User: A tryptophan sits on a helix in the site of interest on my target, a bacterial TrmH family RNA methyltransferase. The binder is a nanobody.

Target: MREERRKKIEEIYKKRDKNIIVVLEDIKDKHNAGATLRSCDALGILYVYFIFNKLETTYLPAELISSSVGSSKWLEYKIFDAKNFSNPTIACIEELKQNNFKIISSVIDENAIKLPDFKWPEKSALFLGNEAYGLSEEVLKLADYKLYIPMYGMVQSLNVAVAAGIFLYDYVAKKRFFNH

Starting binder: QVQLQESGGGLVQAGGSLRLSCAASGSTSNILYMGWYRQAPGKEREFVAGIFYNGVTLYADSVKGRFTISRDNAKNTVYLQMNSLKPEDTAVYYCAVSTEYYIRFGRIEPENVNYWGQGTQVTVSS

Predicted starting complex, target first:
């Protein structure tokens, strides 16, 4: 039983997409982070990075990882925080660029690239920003691409976890079903 | 460079208790995480419990409810209170420090630990 479960976990792990990293910059609400992690697991994403530019920002990924909800345990996490780095966002971006990832910012800006028109780079790091003020100026300045979800109703923004699900499904659809 | 000194191991009857201690010295200002890992003969080193700099704790499923990790920040010391001990808890227990962390399978895996102690033996007899 234990050996059979270990082999299943390793097989699922090998199938996860290692070419996308989801980066959560200063996501304050742990429920939004948790919902995003569940979407990552369900869609076969492996890597999630957290950026905490302020130590008083209120939750720890460890609480989400240790919860009885098992889906988040199958992801790999890296944490860039203000205890370890003078500028966690810059440290994260430098590591991603060293590993040849393109920095993709999710924005609310109709002058950015529309999600349906976007062709995902081979190695993509998708940045999702704070619920109130979005992504930092550092991310916006250093991003290779700025990307938005076109909206046709009265609202001008979506909950960050909902937006994450839409971005990630577009990635999976284009990479697995339509990217010949 | 961080150096780790464990203490508190020993021989105990099943159902008994032990308290492990680990003091960190050297370059301690960048410690993000301290934890306990164990290795039984013929097995790989496995995660037991860990505590992050802000007090959040992680536990292996096999020890939840029986073991408690705590930290004295003033002394850079981590403690593992082990209650309701079982013969299968018999192992060498290692203190661990990470100055960065990479979390996999709900824990910090041994390959992502930056510094190890020399270990302390815990033996639980039936």
């Amino acid at each position: 039983m234990r050996e059979e479960r270990r082999k299943k976990i390793e097989e699922i792990y090998k199938k996860r997409d290692k070419n996308i990293i989801v980066v959560l910059e200063d996501i304050k609400d742990k429920h939004n982070a948790g919902a995003t992690l569940r979407s990552c697991d369900a869609l076969g994403i492996l890597y999630v990075y957290f950026i905490f530019n302020k130590l008083e920002t209120t939750y720890l990924p460890a609480e989400l990882i240790s919860s009885s909800v098992g889906s988040s345990k199958w992801l790999e996490y890296k944490i860039f925080d203000a205890k370890n780095f003078s500028n966690p966002t810059i440290a994260c971006i430098e590591e991603l660029k060293q590993n040849n990832f393109k920095i993709i910012s999710s924005v609310i800006d109709e002058n950015a690239i529309k999600l349906p028109d976007f062709k995902w780079p081979e190695k993509s790091a998708l940045f999702l920003g704070n619920e109130a003020y979005g992504l930092s100026e550092e991310v916006l300045k250093l991003a290779d691409y700025k990307l938005y979800i076109p909206m046709y109703g009265m609202v001008q923004s979506l909950n960050v976890a909902v937006a994450a699900g839409i971005f990630l499904y577009d990635y999976v659809a284009k990479k697995r079903f339509f990217n010949h | 460079q961080v150096q780790l000194q464990e203490s508190g191991g020993g021989l105990v009857q099943a159902g008994g208790s032990l308290r492990l201690s680990c003091a960190a010295s050297g370059s301690t200002s960048n410690i993000l995480y301290m934890g306990w890992y164990r290795q039984a003969p013929g097995k790989e080193r496995e995660f037991v419990a860990g505590i992050f700099y802000n007090g959040v704790t992680l536990y292996a499923d096999s020890v939840k409810g029986r073991f408690t990790i705590s930290r004295d920040n003033a002394k850079n010391t981590v403690y593992l209170q082990m209650n309701s001990l079982k013969p299968e808890d018999t192992a060498v227990y290692y203190c661990a420090v990470s100055t960065e962390y990479y979390i996999r399978f709900g824990r910090i895996e041994p390959e992502n630990v930056n510094y190890w102690g020399q270990g302390t033996q815990v033996t639980v007899s039936s």

How are edits judged?

Advisor: Every structure and effect here comes from comparing computed models, not from measurement. Each candidate is built on the reference, the best design so far, and compared with it. Numbering is sequential along each chain, not by an antibody scheme.

User: Binder Y53, in CDR2, hydrogen-bonds to target D81 and rests against K83. Does Y53G make a better binder?

Advisor: No, a worse one is predicted, with no reliable placement. Glycine probably leaves nothing to reach either partner.

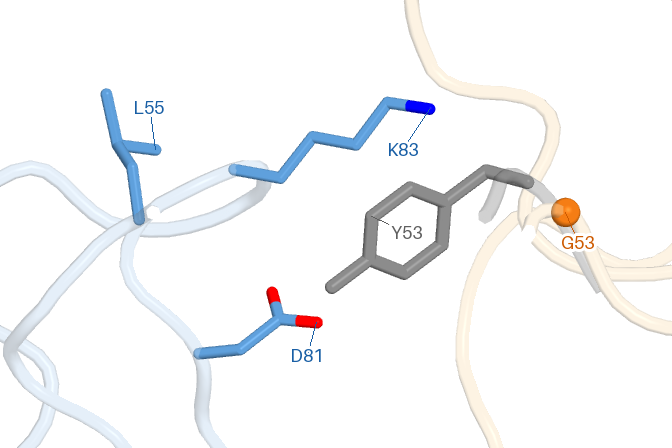
Y53G near target D81 and K83, with the old side chain gray, the new one orange and target residues blue. These views use one predicted model apiece and draw its polar contacts as dashes; a bond that most other predictions lack is treated as absent in the text.

User: Does Y53W, replacing that same tyrosine, weaken or strengthen binding?

Advisor: It strengthens predicted binding and becomes the reference. W53 gives up the hydrogen bond but lies against target L55, T58 and K83, so broader coverage may be what pays. Binder Y101 gains contact with target D81, while binder F52 leaves target A62.

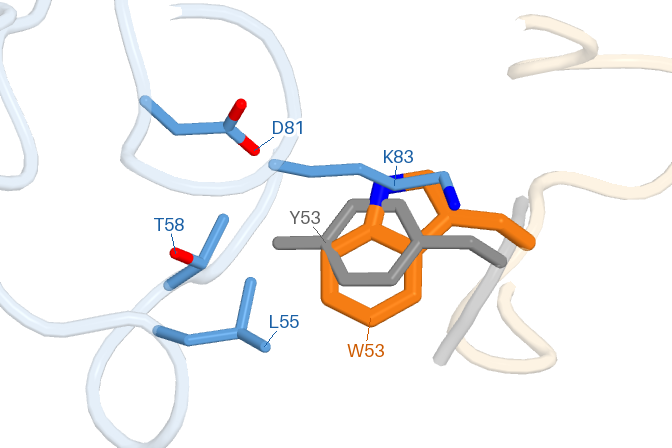
Y53W beside target L55, T58, D81 and K83.

User: Binder F52 touches target L60, Y101 meets target L60, I79 and D81, and I103 pairs backbones with target Y77. After F52M+Y101F+I103F, does binding go down?

Advisor: Yes, predicted binding drops sharply, and the pose is uncertain. Losing the Y101 hydroxyl may cost its hydrogen bond to target D81, but the edits' effects cannot be separated.

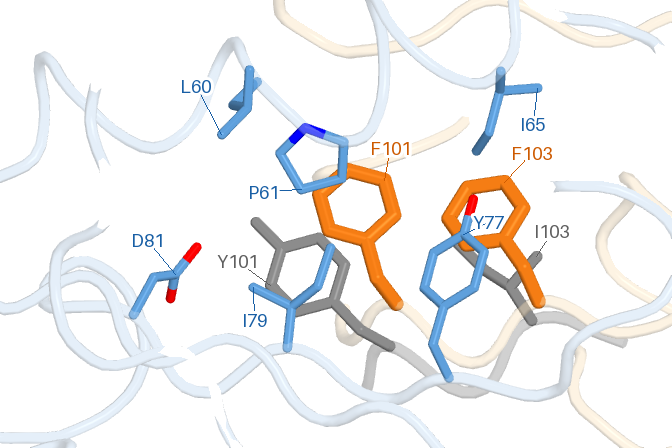
I103F and Y101F among target L60, Y77, I79 and D81.

User: Binder L32 contacts target K83 and N84, and F105 makes a backbone hydrogen bond with target K73. Does L32V+Y101R+F105N, which also replaces that tyrosine, improve the binder?

Advisor: No, it is predicted to be far worse, with no dependable pose. Trading two aromatic rings for polar side chains is a plausible cause, though no edit is isolated here.

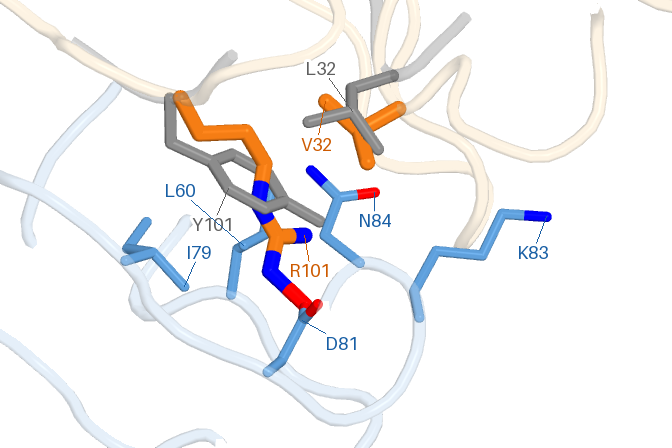
Y101R and L32V with target L60, I79, D81, K83 and N84.

User: L32W+T99L+F105E revisits two of those positions, plus binder T99, which grazes target N84. Weaker or stronger?

Advisor: Much weaker in the model, which cannot place it confidently. Extra bulk near target N84 or the new negative charge could be responsible.

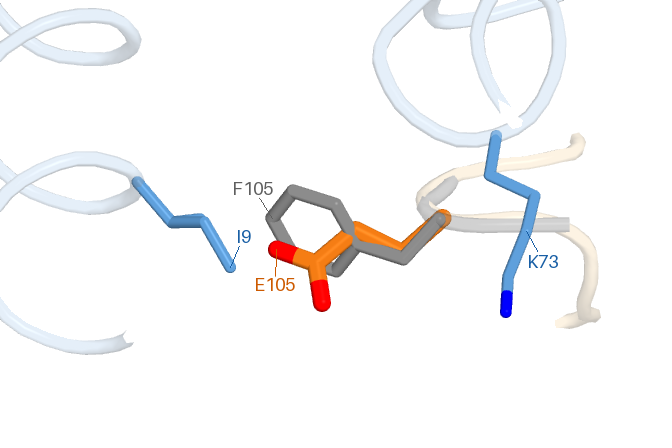
F105E near target I9 and K73.

User: Does binding fall with F52K alone, replacing the binder's ring against target L60?

Advisor: Yes, it is expected to fall steeply, and no convincing complex emerges. A charged lysine is probably a poor partner for leucine's nonpolar surface.

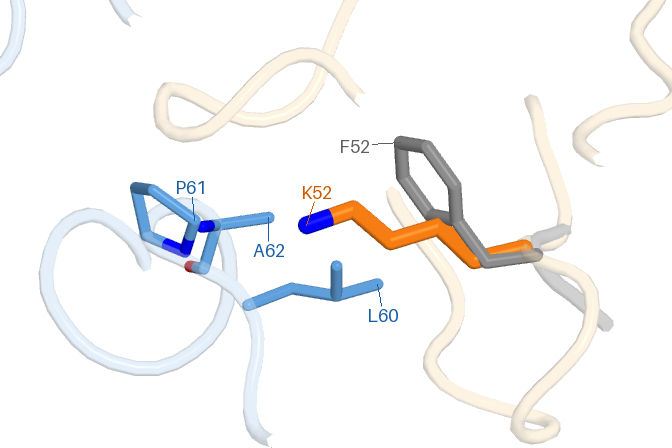
F52K laid onto the reference pose, by target L60, P61 and A62.

User: Binder L58 touches target A62, Y101 lies across target L60, I79 and D81, and Y102 hydrogen-bonds to target E76. Is L58I+Y101I+Y102P a better binder?

Advisor: No, a far worse one by prediction, with its position unresolved. Proline might distort CDR3 where it runs along the target strand, and losing the Y101 ring may also matter.

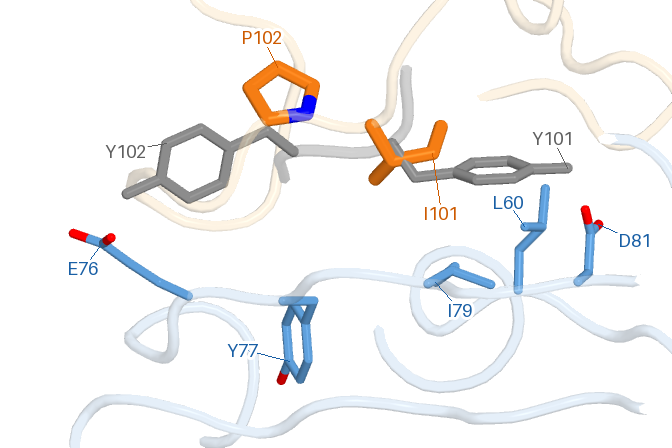
Y101I and Y102P overlaid on the reference pose, near target E76, Y77, I79 and D81.

User: Binder I103 and F105 bond to the backbones of target Y77 and K73, and R104 forms a salt bridge with target E76. Does I103F+R104P+F105L weaken or strengthen binding?

Advisor: It greatly weakens computed binding, leaving no trustworthy pose. Proline cannot keep the salt bridge and may bend the loop, though either neighbouring edit could contribute.

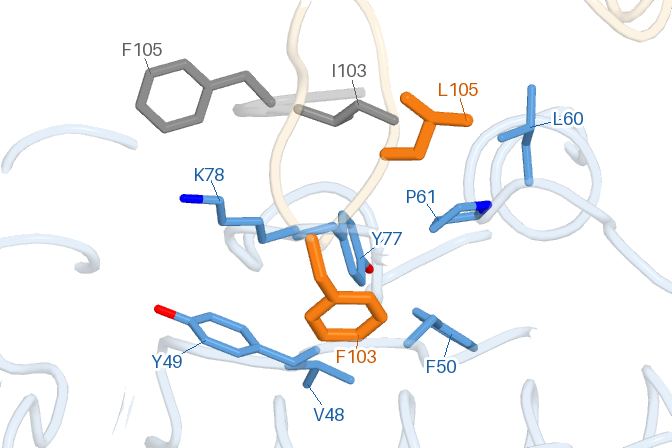
I103F and F105L superimposed on the reference pose, with target L60, P61, Y77 and K78.

User: Binder G106 only brushes target I65 and K73, as T99 does target N84. With T99M+Y101W+G106M, which also enlarges the ring on target I79, does binding go down?

Advisor: Yes, far down in the prediction, and the contacts are uncertain. Three larger side chains together may crowd the interface. The reference still carries only Y53W.

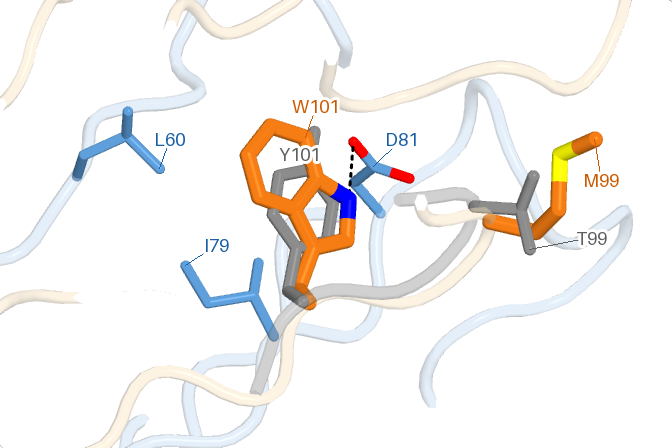
Y101W and T99M near target L60, I79 and D81.

User: Does L32V alone, shortening the CDR1 side chain against target K83 and N84, make a better binder?

Advisor: Yes, a far better one is predicted, and it becomes the reference. V32 keeps the K83 contact, and binder S29 regains a backbone hydrogen bond to that lysine. The smaller side chain may let CDR1 settle closer. This suggests that Y101R, F105N or both account for the loss in the earlier candidate containing L32V.

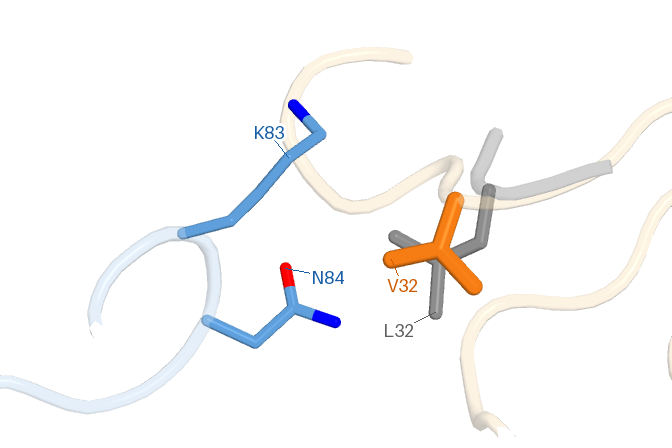
L32V beside target K83 and N84.

User: Binder Y101 now pairs backbones with target I79, besides covering L60, I79 and D81 and hydrogen-bonding to D81. Does Y101G weaken or strengthen binding?

Advisor: It weakens modelled binding severely, and no clear pose remains. This edit isolates the position: glycine removes both ring and hydroxyl, and probably loosens the backbone too.

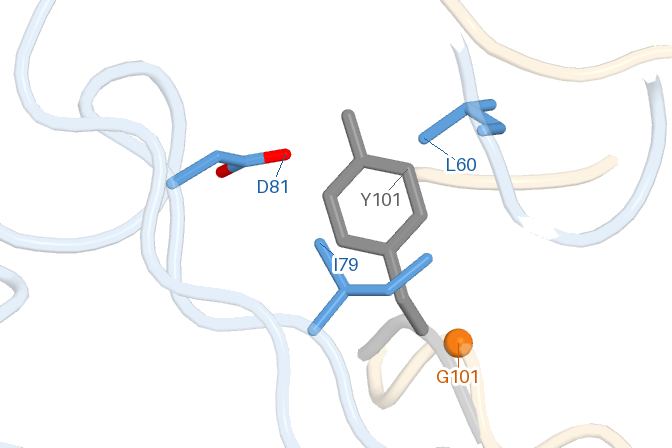
Y101G with target L60, I79 and D81.

User: Binder T99 now makes a backbone hydrogen bond to target N84. After T99S, does binding drop?

Advisor: Yes, predicted binding drops, although that bond survives. Binder N54 and L58 gain contacts with target L60 and A62, while binder F105 loses its backbone bond to target K73. These mixed changes do not clearly explain the result.

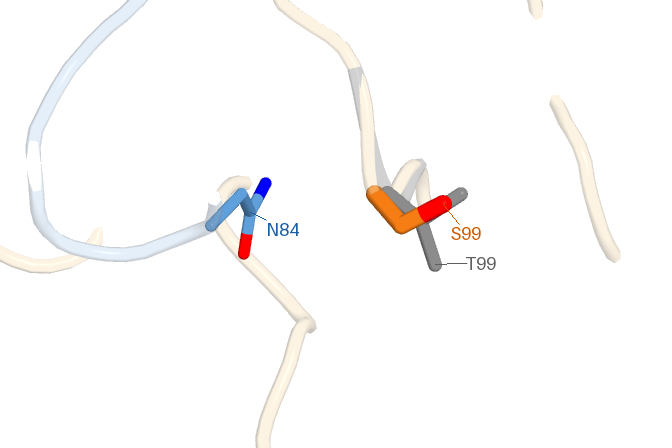
T99S next to target N84.

User: Binder S98 has no stable target contact, E100 forms a salt bridge with target K78, and G106 skims target I65 and K73. Does S98A+E100T+G106T improve the binder?

Advisor: Yes, the prediction improves, and this candidate becomes the reference. A98 and T100 make no lasting contact, but T106 nestles against target P61, A62 and K73. Binder I31 and N54 gain hydrogen bonds to target K83 and T58, respectively. Binder W53 leaves target L55 and T58, and F105 trades target Y13 for I9. Threonine may fill space that glycine leaves empty, offsetting the lost salt bridge, but the credit belongs to the whole set.

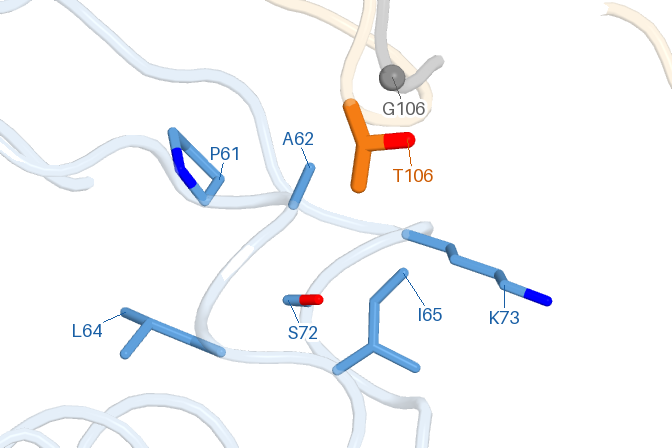
G106T among target P61, A62, I65 and K73.

User: Binder V32 touches target K83, Y101 still covers target L60, I79 and D81, and R104 meets target Y13 and E76. Is V32G+Y101W+R104S weaker or stronger?

Advisor: Far weaker by prediction, with no secure placement. Lost packing, the missing salt bridge to target E76 and an oversized ring are all possible causes.

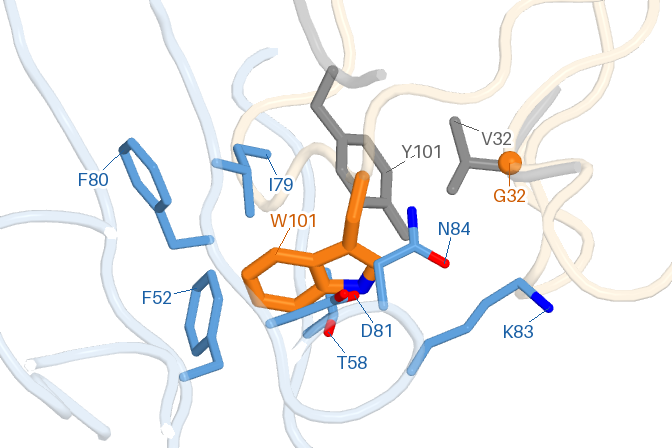
Y101W and V32G laid onto the reference pose, near target I79, D81, K83 and N84.

User: Binder N30 hardly reaches target N84, V56 rests on target L60 and E63, and F105 lies against target I9 and W74. After N30Y+V56T+F105W, does binding go down?

Advisor: Yes, computed binding falls a long way, and the pose is doubtful. A polar threonine may suit target L60 poorly, or the larger rings may not fit.

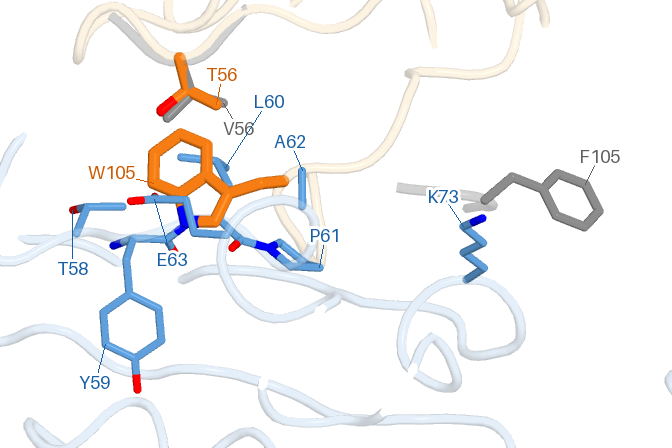
F105W and V56T overlaid on the reference pose, by target L60, E63 and K73.

User: Which design comes out best?

Advisor: The one carrying L32V+Y53W+S98A+E100T+G106T, which has a confidently modelled interface and is predicted to bind far better than the start.

Its sequence: QVQLQESGGGLVQAGGSLRLSCAASGSTSNIVYMGWYRQAPGKEREFVAGIFWNGVTLYADSVKGRFTISRDNAKNTVYLQMNSLKPEDTAVYYCAVATTYYIRFTRIEPENVNYWGQGTQVTVSS

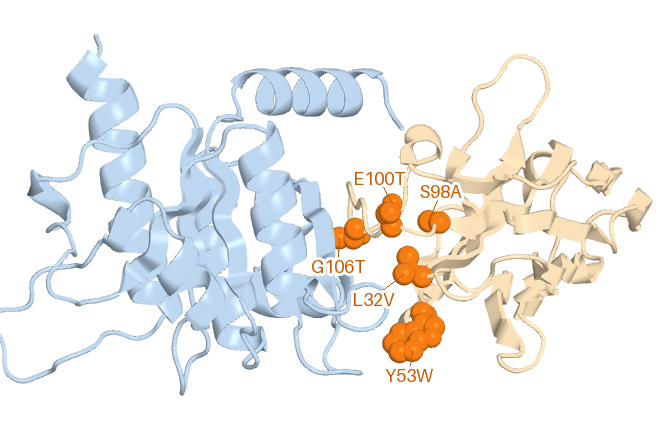
The final complex, with the target pale blue, the binder pale orange and side chains that differ from the start as orange spheres.

User: What does this target want from a binder?

Advisor: The predictions favor a CDR3 whose Y101 and I103 pair backbones with target I79 and Y77, with the tyrosine also reaching target L60 and D81. The best design keeps binder R104 on target E76 and F105 on target I9 and W74, and adds T106 beside target P61, though these positions change only in combinations.

Around target K83, the models prefer a compact valine at binder position 32 and a broad tryptophan at 53. Target L60 appears to suit the nonpolar binder residues F52 and V56.

They disfavor glycine at binder positions 53 or 101, lysine at 52 and serine at 99. Every candidate that replaces Y101 or F105, or puts proline into CDR3, is predicted to bind far worse.